Mutating a minibinder against a Eubacterium conserved domain protein

The binder covered a mixed surface on its target, a conserved domain protein from Eubacterium: a hydrophobic patch formed by a strand and neighbouring helices, bordered by charged side chains and loops with exposed backbone. All structures and outcomes here were computed, and none was checked by experiment.

Target sequence: MPEQKGVFVTKYELTDEEYAKMWEESKNNLGRIEPDEQLKELGLITEKGEYVRSKSEKIIADTLTKNNINYVYELPLRLKGYGTVKPDFTVLNKRTRQEYVWEHFGMMDDSIYVKNAIKKIEQYGKSGYVQGRNFIATFESKEAPLNTVTINRVIQDFFQ

Starting binder sequence: MSDDSDDDDDDSDDDTEKEFKRELERLAKEDDLNEDTLIKALKKFIKKMQTGISYKSAMKLIQSFFSLLAKLFRGS

Co-folded model of the target and the binder:
Amino acid sequence: MPEQKGVFVTKYELTDEEYAKMWEESKNNLGRIEPDEQLKELGLITEKGEYVRSKSEKIIADTLTKNNINYVYELPLRLKGYGTVKPDFTVLNKRTRQEYVWEHFGMMDDSIYVKNAIKKIEQYGKSGYVQGRNFIATFESKEAPLNTVTINRVIQDFFQ
Amino acid sequence: MSDDSDDDDDDSDDDTEKEFKRELERLAKEDDLNEDTLIKALKKFIKKMQTGISYKSAMKLIQSFFSLLAKLFRGS
């Protein structure tokens, strides 16, 4: 089986848009999961038709869509020595063909939540998901809800 | 003020970093470094992050914060 031949042809001959389309289809085929009834009852639906868990997730997703950035919601990811997580988004820079994991931490008022967020970020790092390189974390609290200014800054820094 | 005498043409991200360092120095000087005061400072910083500082600058500062919080959480 000529695996090297497939790698050379596929990666370097596609347009950015063709690559991004195939990338997203491939990721969605790996984990087609029906949303449960609790998730559907929240009624938070992205422009792409995904049921999401929070307003902030919808805002992030729709801002990515508005900027023509491909992503997959809650794609399962195995972290070595920790288990499988579902990051909020796996996001593609179609120009560089790099993937990013984007986690949004929405309850930074709660000290137990903060402790768990710190542990999770450390576990991402141990598996090679490094903040500012291939891992993006955004944060909010009750007095500082997520806004599009923050999201647009991430897009500017990583996806333009 | 003394900050005006510098030839600082950097963006507002550098000013945010200086403000954050001053807040940590103040807490240390007053012997006020504990879980509650660090979480309060983190919430102020998150609010500042929503004002449009670059992600690169924000992550540099919050990484320092998480290191301090992690040390305290292990001691508790």
């Amino acid at each position: 089986m000529p695996e090297q031949k497939g790698v050379f042809v596929t990666k370097y001959e596609l347009t950015d848009e063709e690559y991004a389309k195939m990338w997203e289809e491939s990721k969605n085929n790996l984990g087609r999961i029906e949303p449960d009834e609790q998730l559907k009852e929240l009624g938070l639906i992205t422009e792409k038709g995904e049921y999401v868990r929070s307003k902030s997730e919808k805002i992030i997703a729709d801002t990515l869509t508005k900027n023509n950035i491909n992503y997959v919601y809650e794609l399962p990811l195995r972290l070595k020595g920790y288990g499988t997580v579902k990051p909020d988004f796996t996001v593609l820079n179609k120009r560089t063909r790099q993937e990013y994991v984007w986690e949004h931490f929405g309850m930074m008022d709660d000290s137990i939540y903060v402790k768990n967020a710190i542990k999770k970020i450390e576990q991402y790092g141990k598996s090679g998901y490094v903040q500012g390189r291939n891992f993006i974390a955004t944060f909010e609290s009750k007095e500082a809800p997520l806004n599009t200014v923050t999201i647009n800054r991430v897009i500017q820094d990583f996806f333009q | 003020m003394s900050d005006d005498s510098d030839d600082d043409d950097d963006d507002s991200d550098d000013d945010t970093e200086k403000e954050f360092k001053r807040e940590l120095e103040r807490l240390a000087k007053e012997d006020d470094l504990n879980e509650d005061t660090l979480i309060k400072a983190l919430k102020k910083f998150i609010k500042k992050m929503q004002t449009g500082i670059s992600y690169k600058s924000a992550m540099k500062l919050i990484q320092s914060f998480f290191s301090l919080l992690a040390k305290l959480f292990r001691g508790s």

At the start, binder helix 3 lay against target M108, V114 and F139, while helix 4 covered target I118, I121, F139 and F158. Each mutant was compared with its parent, the best design up to that point. All mutations were in the binder.

1. Under Q50H+I53Y+F73L, predicted affinity held about steady, and the parent was kept. On helix 3, H50 preserved glutamine's hydrogen bonds to the backbone of target F139, A144 and P145, but lost those to N147 and T150. On helix 4, L73 rested against target K115 and I118, as phenylalanine had. Loop residue 53 only grazed target R153 in either form.

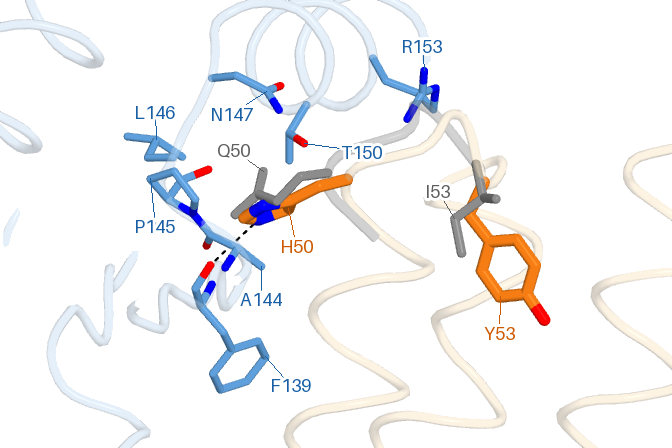
Q50H and I53Y near target F139, A144, N147, T150 and R153, with old side chains gray, new ones orange and target residues blue. The close-ups each come from a single predicted structure, whose polar contacts are dashed; the discussion ignores those that don't recur across predictions.

2. L24V+M49L in the binder strengthened predicted binding, and this mutant became the parent. Position 24, on helix 2, had no lasting target contact before or after. On helix 3, M49 had merely brushed target F139 and T150, whereas L49 settled against the F139 ring. Better hydrophobic packing was a plausible cause, although neither mutation was tested alone.

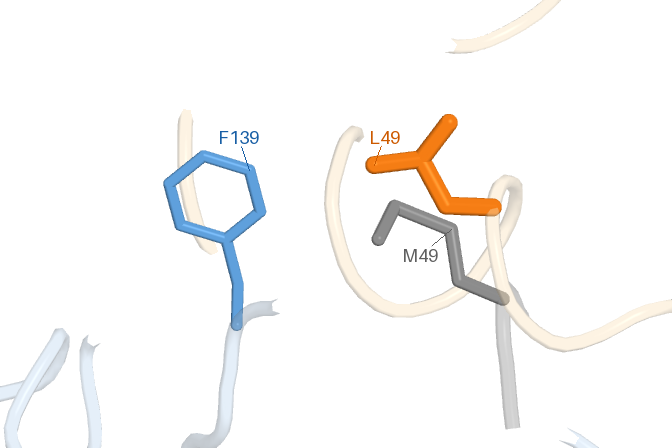
M49L beside target F139.

3. F20L+I39M+L72I likely favored complex formation, according to the prediction, and all three were carried forward. M39 on helix 3 met target D109, S111 and V114, just as isoleucine had. Positions 20 (helix 2) and 72 (helix 4) stayed off the interface. Elsewhere, binder Q50 gained hydrogen bonding with target N147, but the contacts singled out no one mutation.

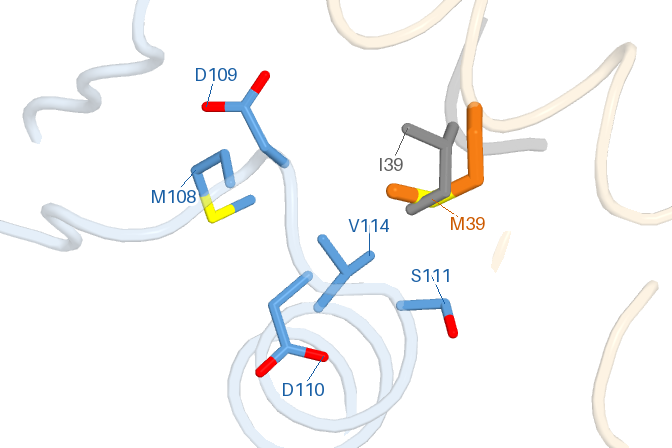
I39M with target D109, S111 and V114.

4. Here I53Y+L69V was examined. Predicted binding was diminished by it, so the parent stayed. Residue 53 still only skimmed target R153, and V69 on helix 4 still reached target I118. However, binder Q50 lost its hydrogen bonds with target N147, and binder F66 lost target M108. The shorter valine may have changed how the helix sat, though its effect was not isolated.

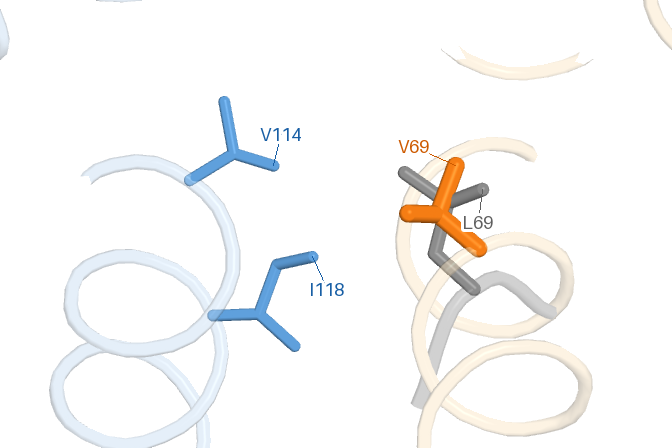
L69V near target V114 and I118.

5. The takeaway for G52E+F66S+R74D was that predicted binding deteriorated sharply, and the set was dropped. F66 on helix 4 had nestled among target M108, I118, I121 and F139, a hydrophobic cluster that small, polar serine could scarcely reach. Further along the helix, D74 gave up arginine's salt bridge to target E122, and E52 in the loop found no stable partner. Lost packing and reversed charge could both have contributed.

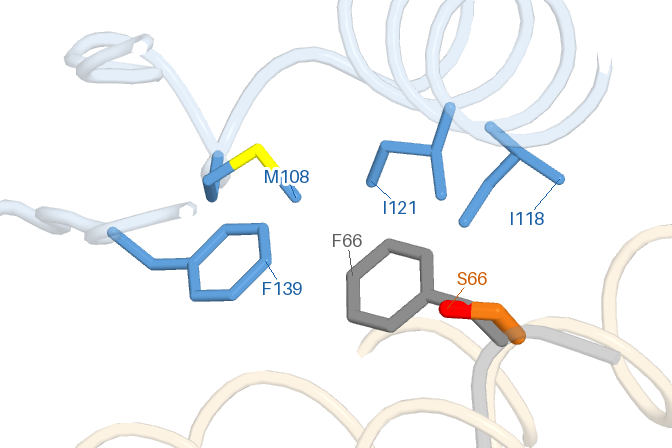
F66S among target M108, I118, I121 and F139.

6. With M39I+L49I in place, the target was predicted to be engaged far worse than by the parent, which was retained. I39 kept target S111 and V114 but lost D109, while I49 left target F139 and only glanced off R153. Isoleucine branches close to the backbone, so it may have fitted these helix 3 sites poorly despite being hydrophobic.

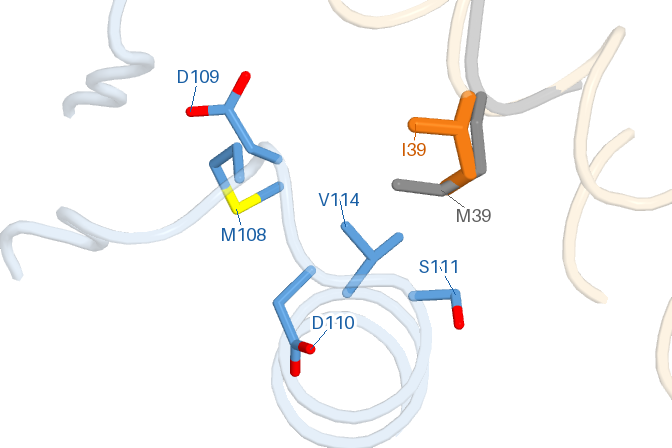
M39I with target D109, S111 and V114.

7. Under I62D, computed affinity went down steeply, and the mutation was discarded. I62 on helix 4 had lain against target Q131 and F139, whereas aspartate made only faint contact with these and A137. This single mutation suggested that the site needed a nonpolar side chain, since a carboxylate is costly to remove from water and gains little beside a phenyl ring.

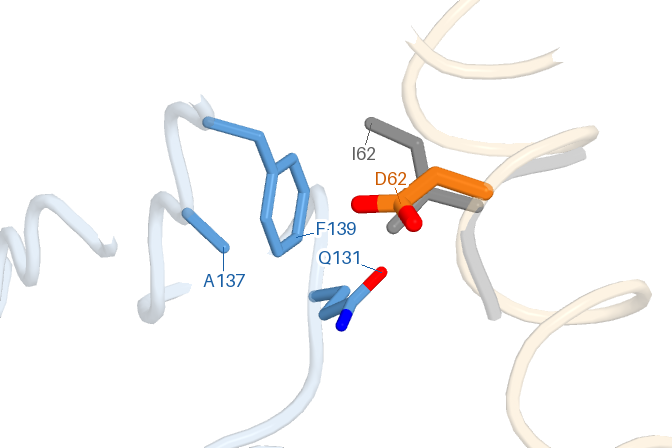
I62D near target Q131, A137 and F139.

8. I46L+F66Y in the binder weakened modelled binding and was not kept. L46 on helix 3 held target M108 and F139 but lost E140. Y66 held target I118, I121 and F139 but lost M108. Both changes were conservative, yet either the altered branching or a hydroxyl in a nonpolar pocket could have disturbed the fit.

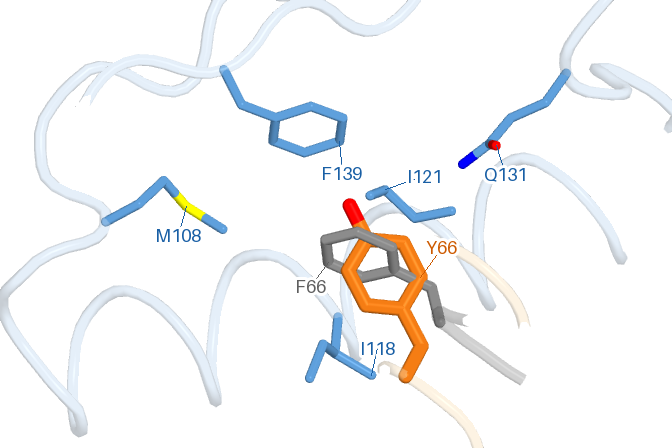
F66Y among target M108, I118, I121, Q131 and F139.

9. F65I likely favored complex formation, as modelled, and gave the new parent. Neither side chain at this helix 4 position made sustained contact with the target, so the effect was presumably indirect. Binder M59 gained target F139, binder F73 gained target V114, and the backbone of binder L49 formed a hydrogen bond with target T150. Salt bridges to target K115 and D109 were lost, as was binder L42's contact with M108. The helices may have settled differently around the smaller residue.

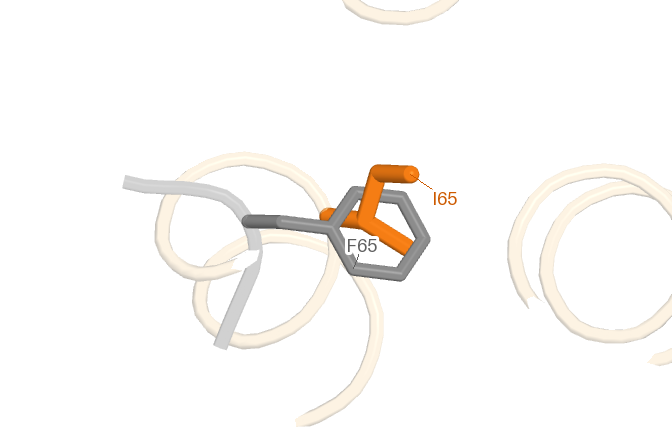
F65I, with no target residue near enough to draw.

10. Here F73L was examined alone. Predicted binding was diminished, and F73 stayed. Its ring had spanned target V114, K115 and I118, but leucine reached only K115. In mutant 1, which had a different parent and accompanying mutations, leucine had still reached I118, which may explain why it was tolerated there.

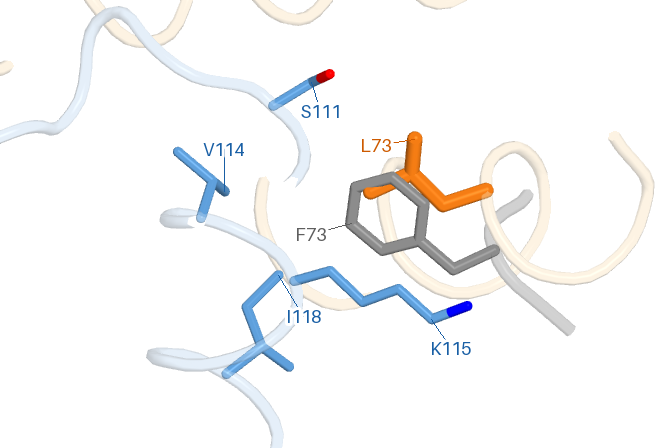
F73L beside target V114, K115 and I118.

11. The takeaway for M39I alone was that computed binding deteriorated, so methionine was retained. M39 had covered target S111 and V114, whereas isoleucine met only S111. This reversal isolated a preference for methionine that mutants 3 and 6 had only suggested. The long, flexible chain probably fitted this edge of the patch better, even in those earlier designs where isoleucine also reached V114.

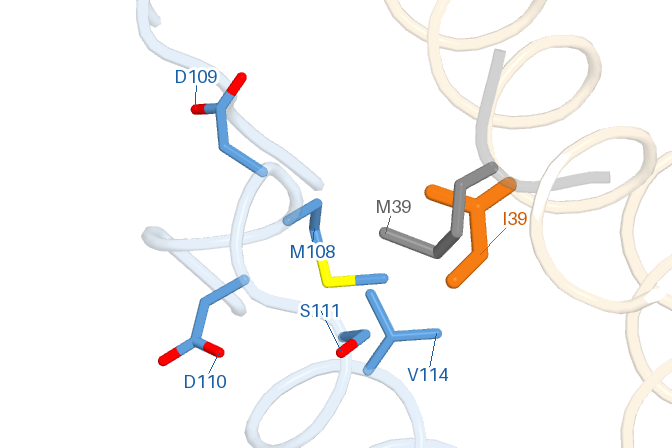
M39I near target M108, S111 and V114.

12. With Q50S+L69M in place, the target was expected to be engaged far worse than by the parent, and the pair was rejected. Q50 had hydrogen-bonded with target T150, N147 and the backbone of F139 and A144, while L69 had leaned on target I118. The mutant could not be placed reliably, so its contacts were unknown. Serine may have been too short to span that network, but L69M could also have been responsible.

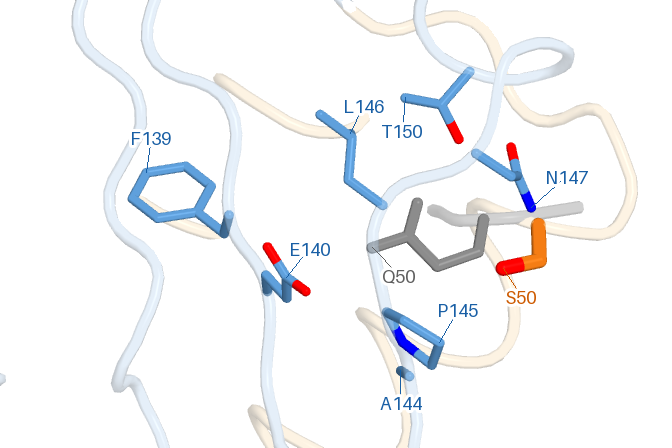
Q50S overlaid on the parent's pose, near target F139, A144, N147 and T150.

13. Under L42F, predicted affinity went down, and leucine stayed. L42 on helix 3 had contacted target V114, whereas phenylalanine lay against M108 and F139 instead. Binder M59 meanwhile lost target F139 and met G132. The larger ring apparently rearranged existing packing more than it added to it.

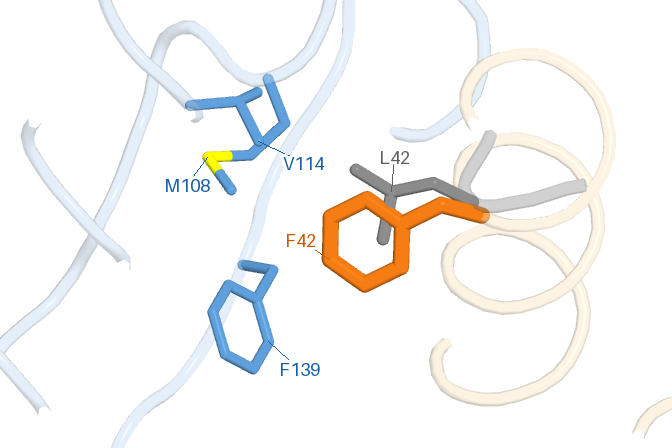
L42F among target M108, V114 and F139.

14. I53Y+A70R in the binder left predicted binding about as it was, and the parent was unchanged. A70 on helix 4 had hardly reached target I118 and E122, while arginine lay along I118 and formed a salt bridge with E122. Y53 had no persistent target contact. The new contacts brought no clear net gain, perhaps because exposed ion pairs compete with water.

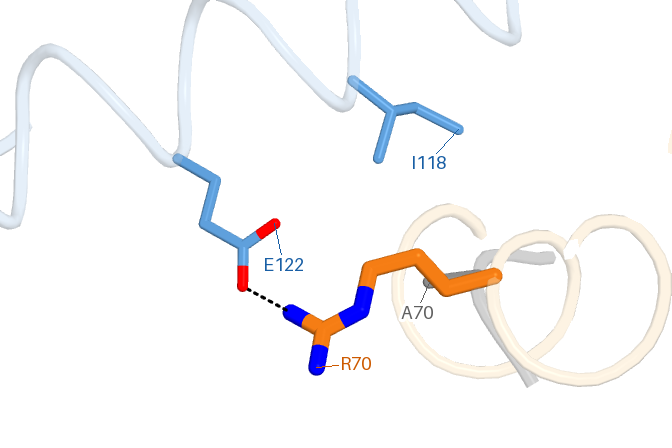
A70R beside target I118 and E122.

15. I46L+I53Y+F73L likely disfavored complex formation, by the prediction, and was set aside. L46 again lost target E140, and L73 again lost target V114 and I118, while the backbone of Y53 gained a hydrogen bond to target R153. F73L had been unfavorable alone in this parent, so the result said little about the other two mutations.

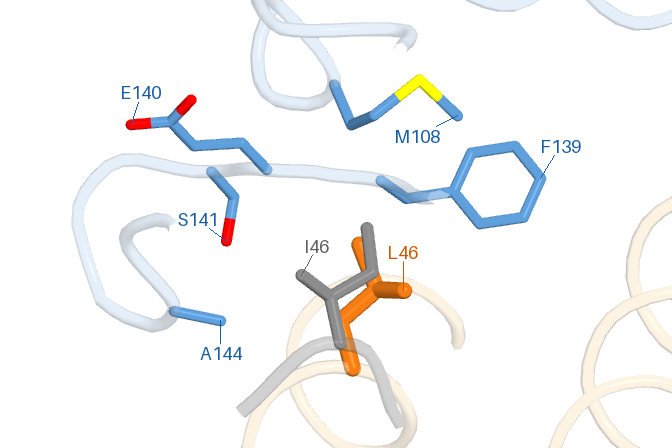
I46L near target M108, F139 and E140.

16. Here L42R+Q63K+F73W was examined. Modelled binding was greatly diminished, and the parent stood. L42 had contacted target V114, Q63 on helix 4 had met target Q131, and F73 had covered target V114, K115 and I118. No trustworthy arrangement of the mutant complex emerged. Arginine's charge in the hydrophobic patch was one possible cause, but the added lysine and bulky tryptophan could not be excluded.

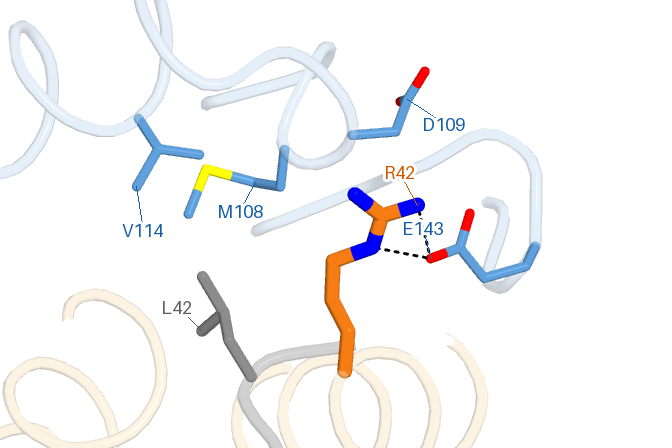
L42R overlaid on the parent's pose, near target M108, D109, V114 and E143.

The best design was mutant 9, carrying F20L+L24V+I39M+M49L+F65I+L72I. It was predicted to bind far better than the starting binder, and its interface was modelled with confidence.

Final binder sequence: MSDDSDDDDDDSDDDTEKELKREVERLAKEDDLNEDTLMKALKKFIKKLQTGISYKSAMKLIQSIFSLLAKIFRGS

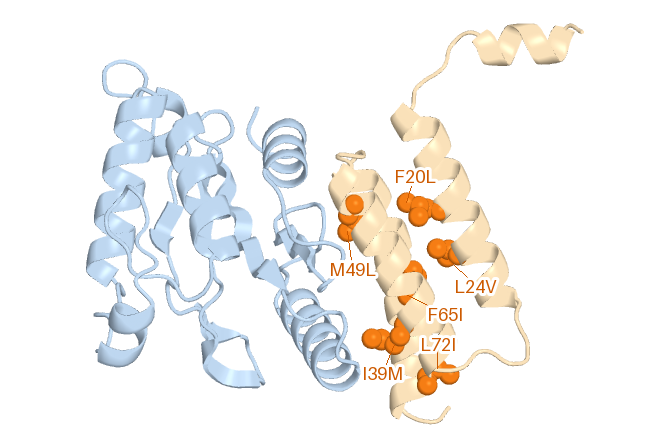
The final complex, with the target pale blue, the binder pale orange and side chains that differ from the start as orange spheres.

Overall, the predictions favored closely fitted nonpolar side chains over target M108, V114, I118, I121 and F139. Single mutations supported flexible methionine at binder position 39, leucine over phenylalanine at 42, hydrophobic isoleucine at 62, phenylalanine at 73 and, away from the interface, isoleucine at 65. Combined mutations pointed less directly to I46, L49, F66 and L69. Around this core, the favored designs had a polar residue at binder position 50 long enough to reach the target backbone. Binder Y55 lay against target A137, V154 and F158, although it was never varied.

The predictions argued against placing charged or small polar residues in the hydrophobic patch, shortening the side chains that spanned it, or adding bulk at position 42. They appeared to favor fit within that patch over extra salt bridges at its rim.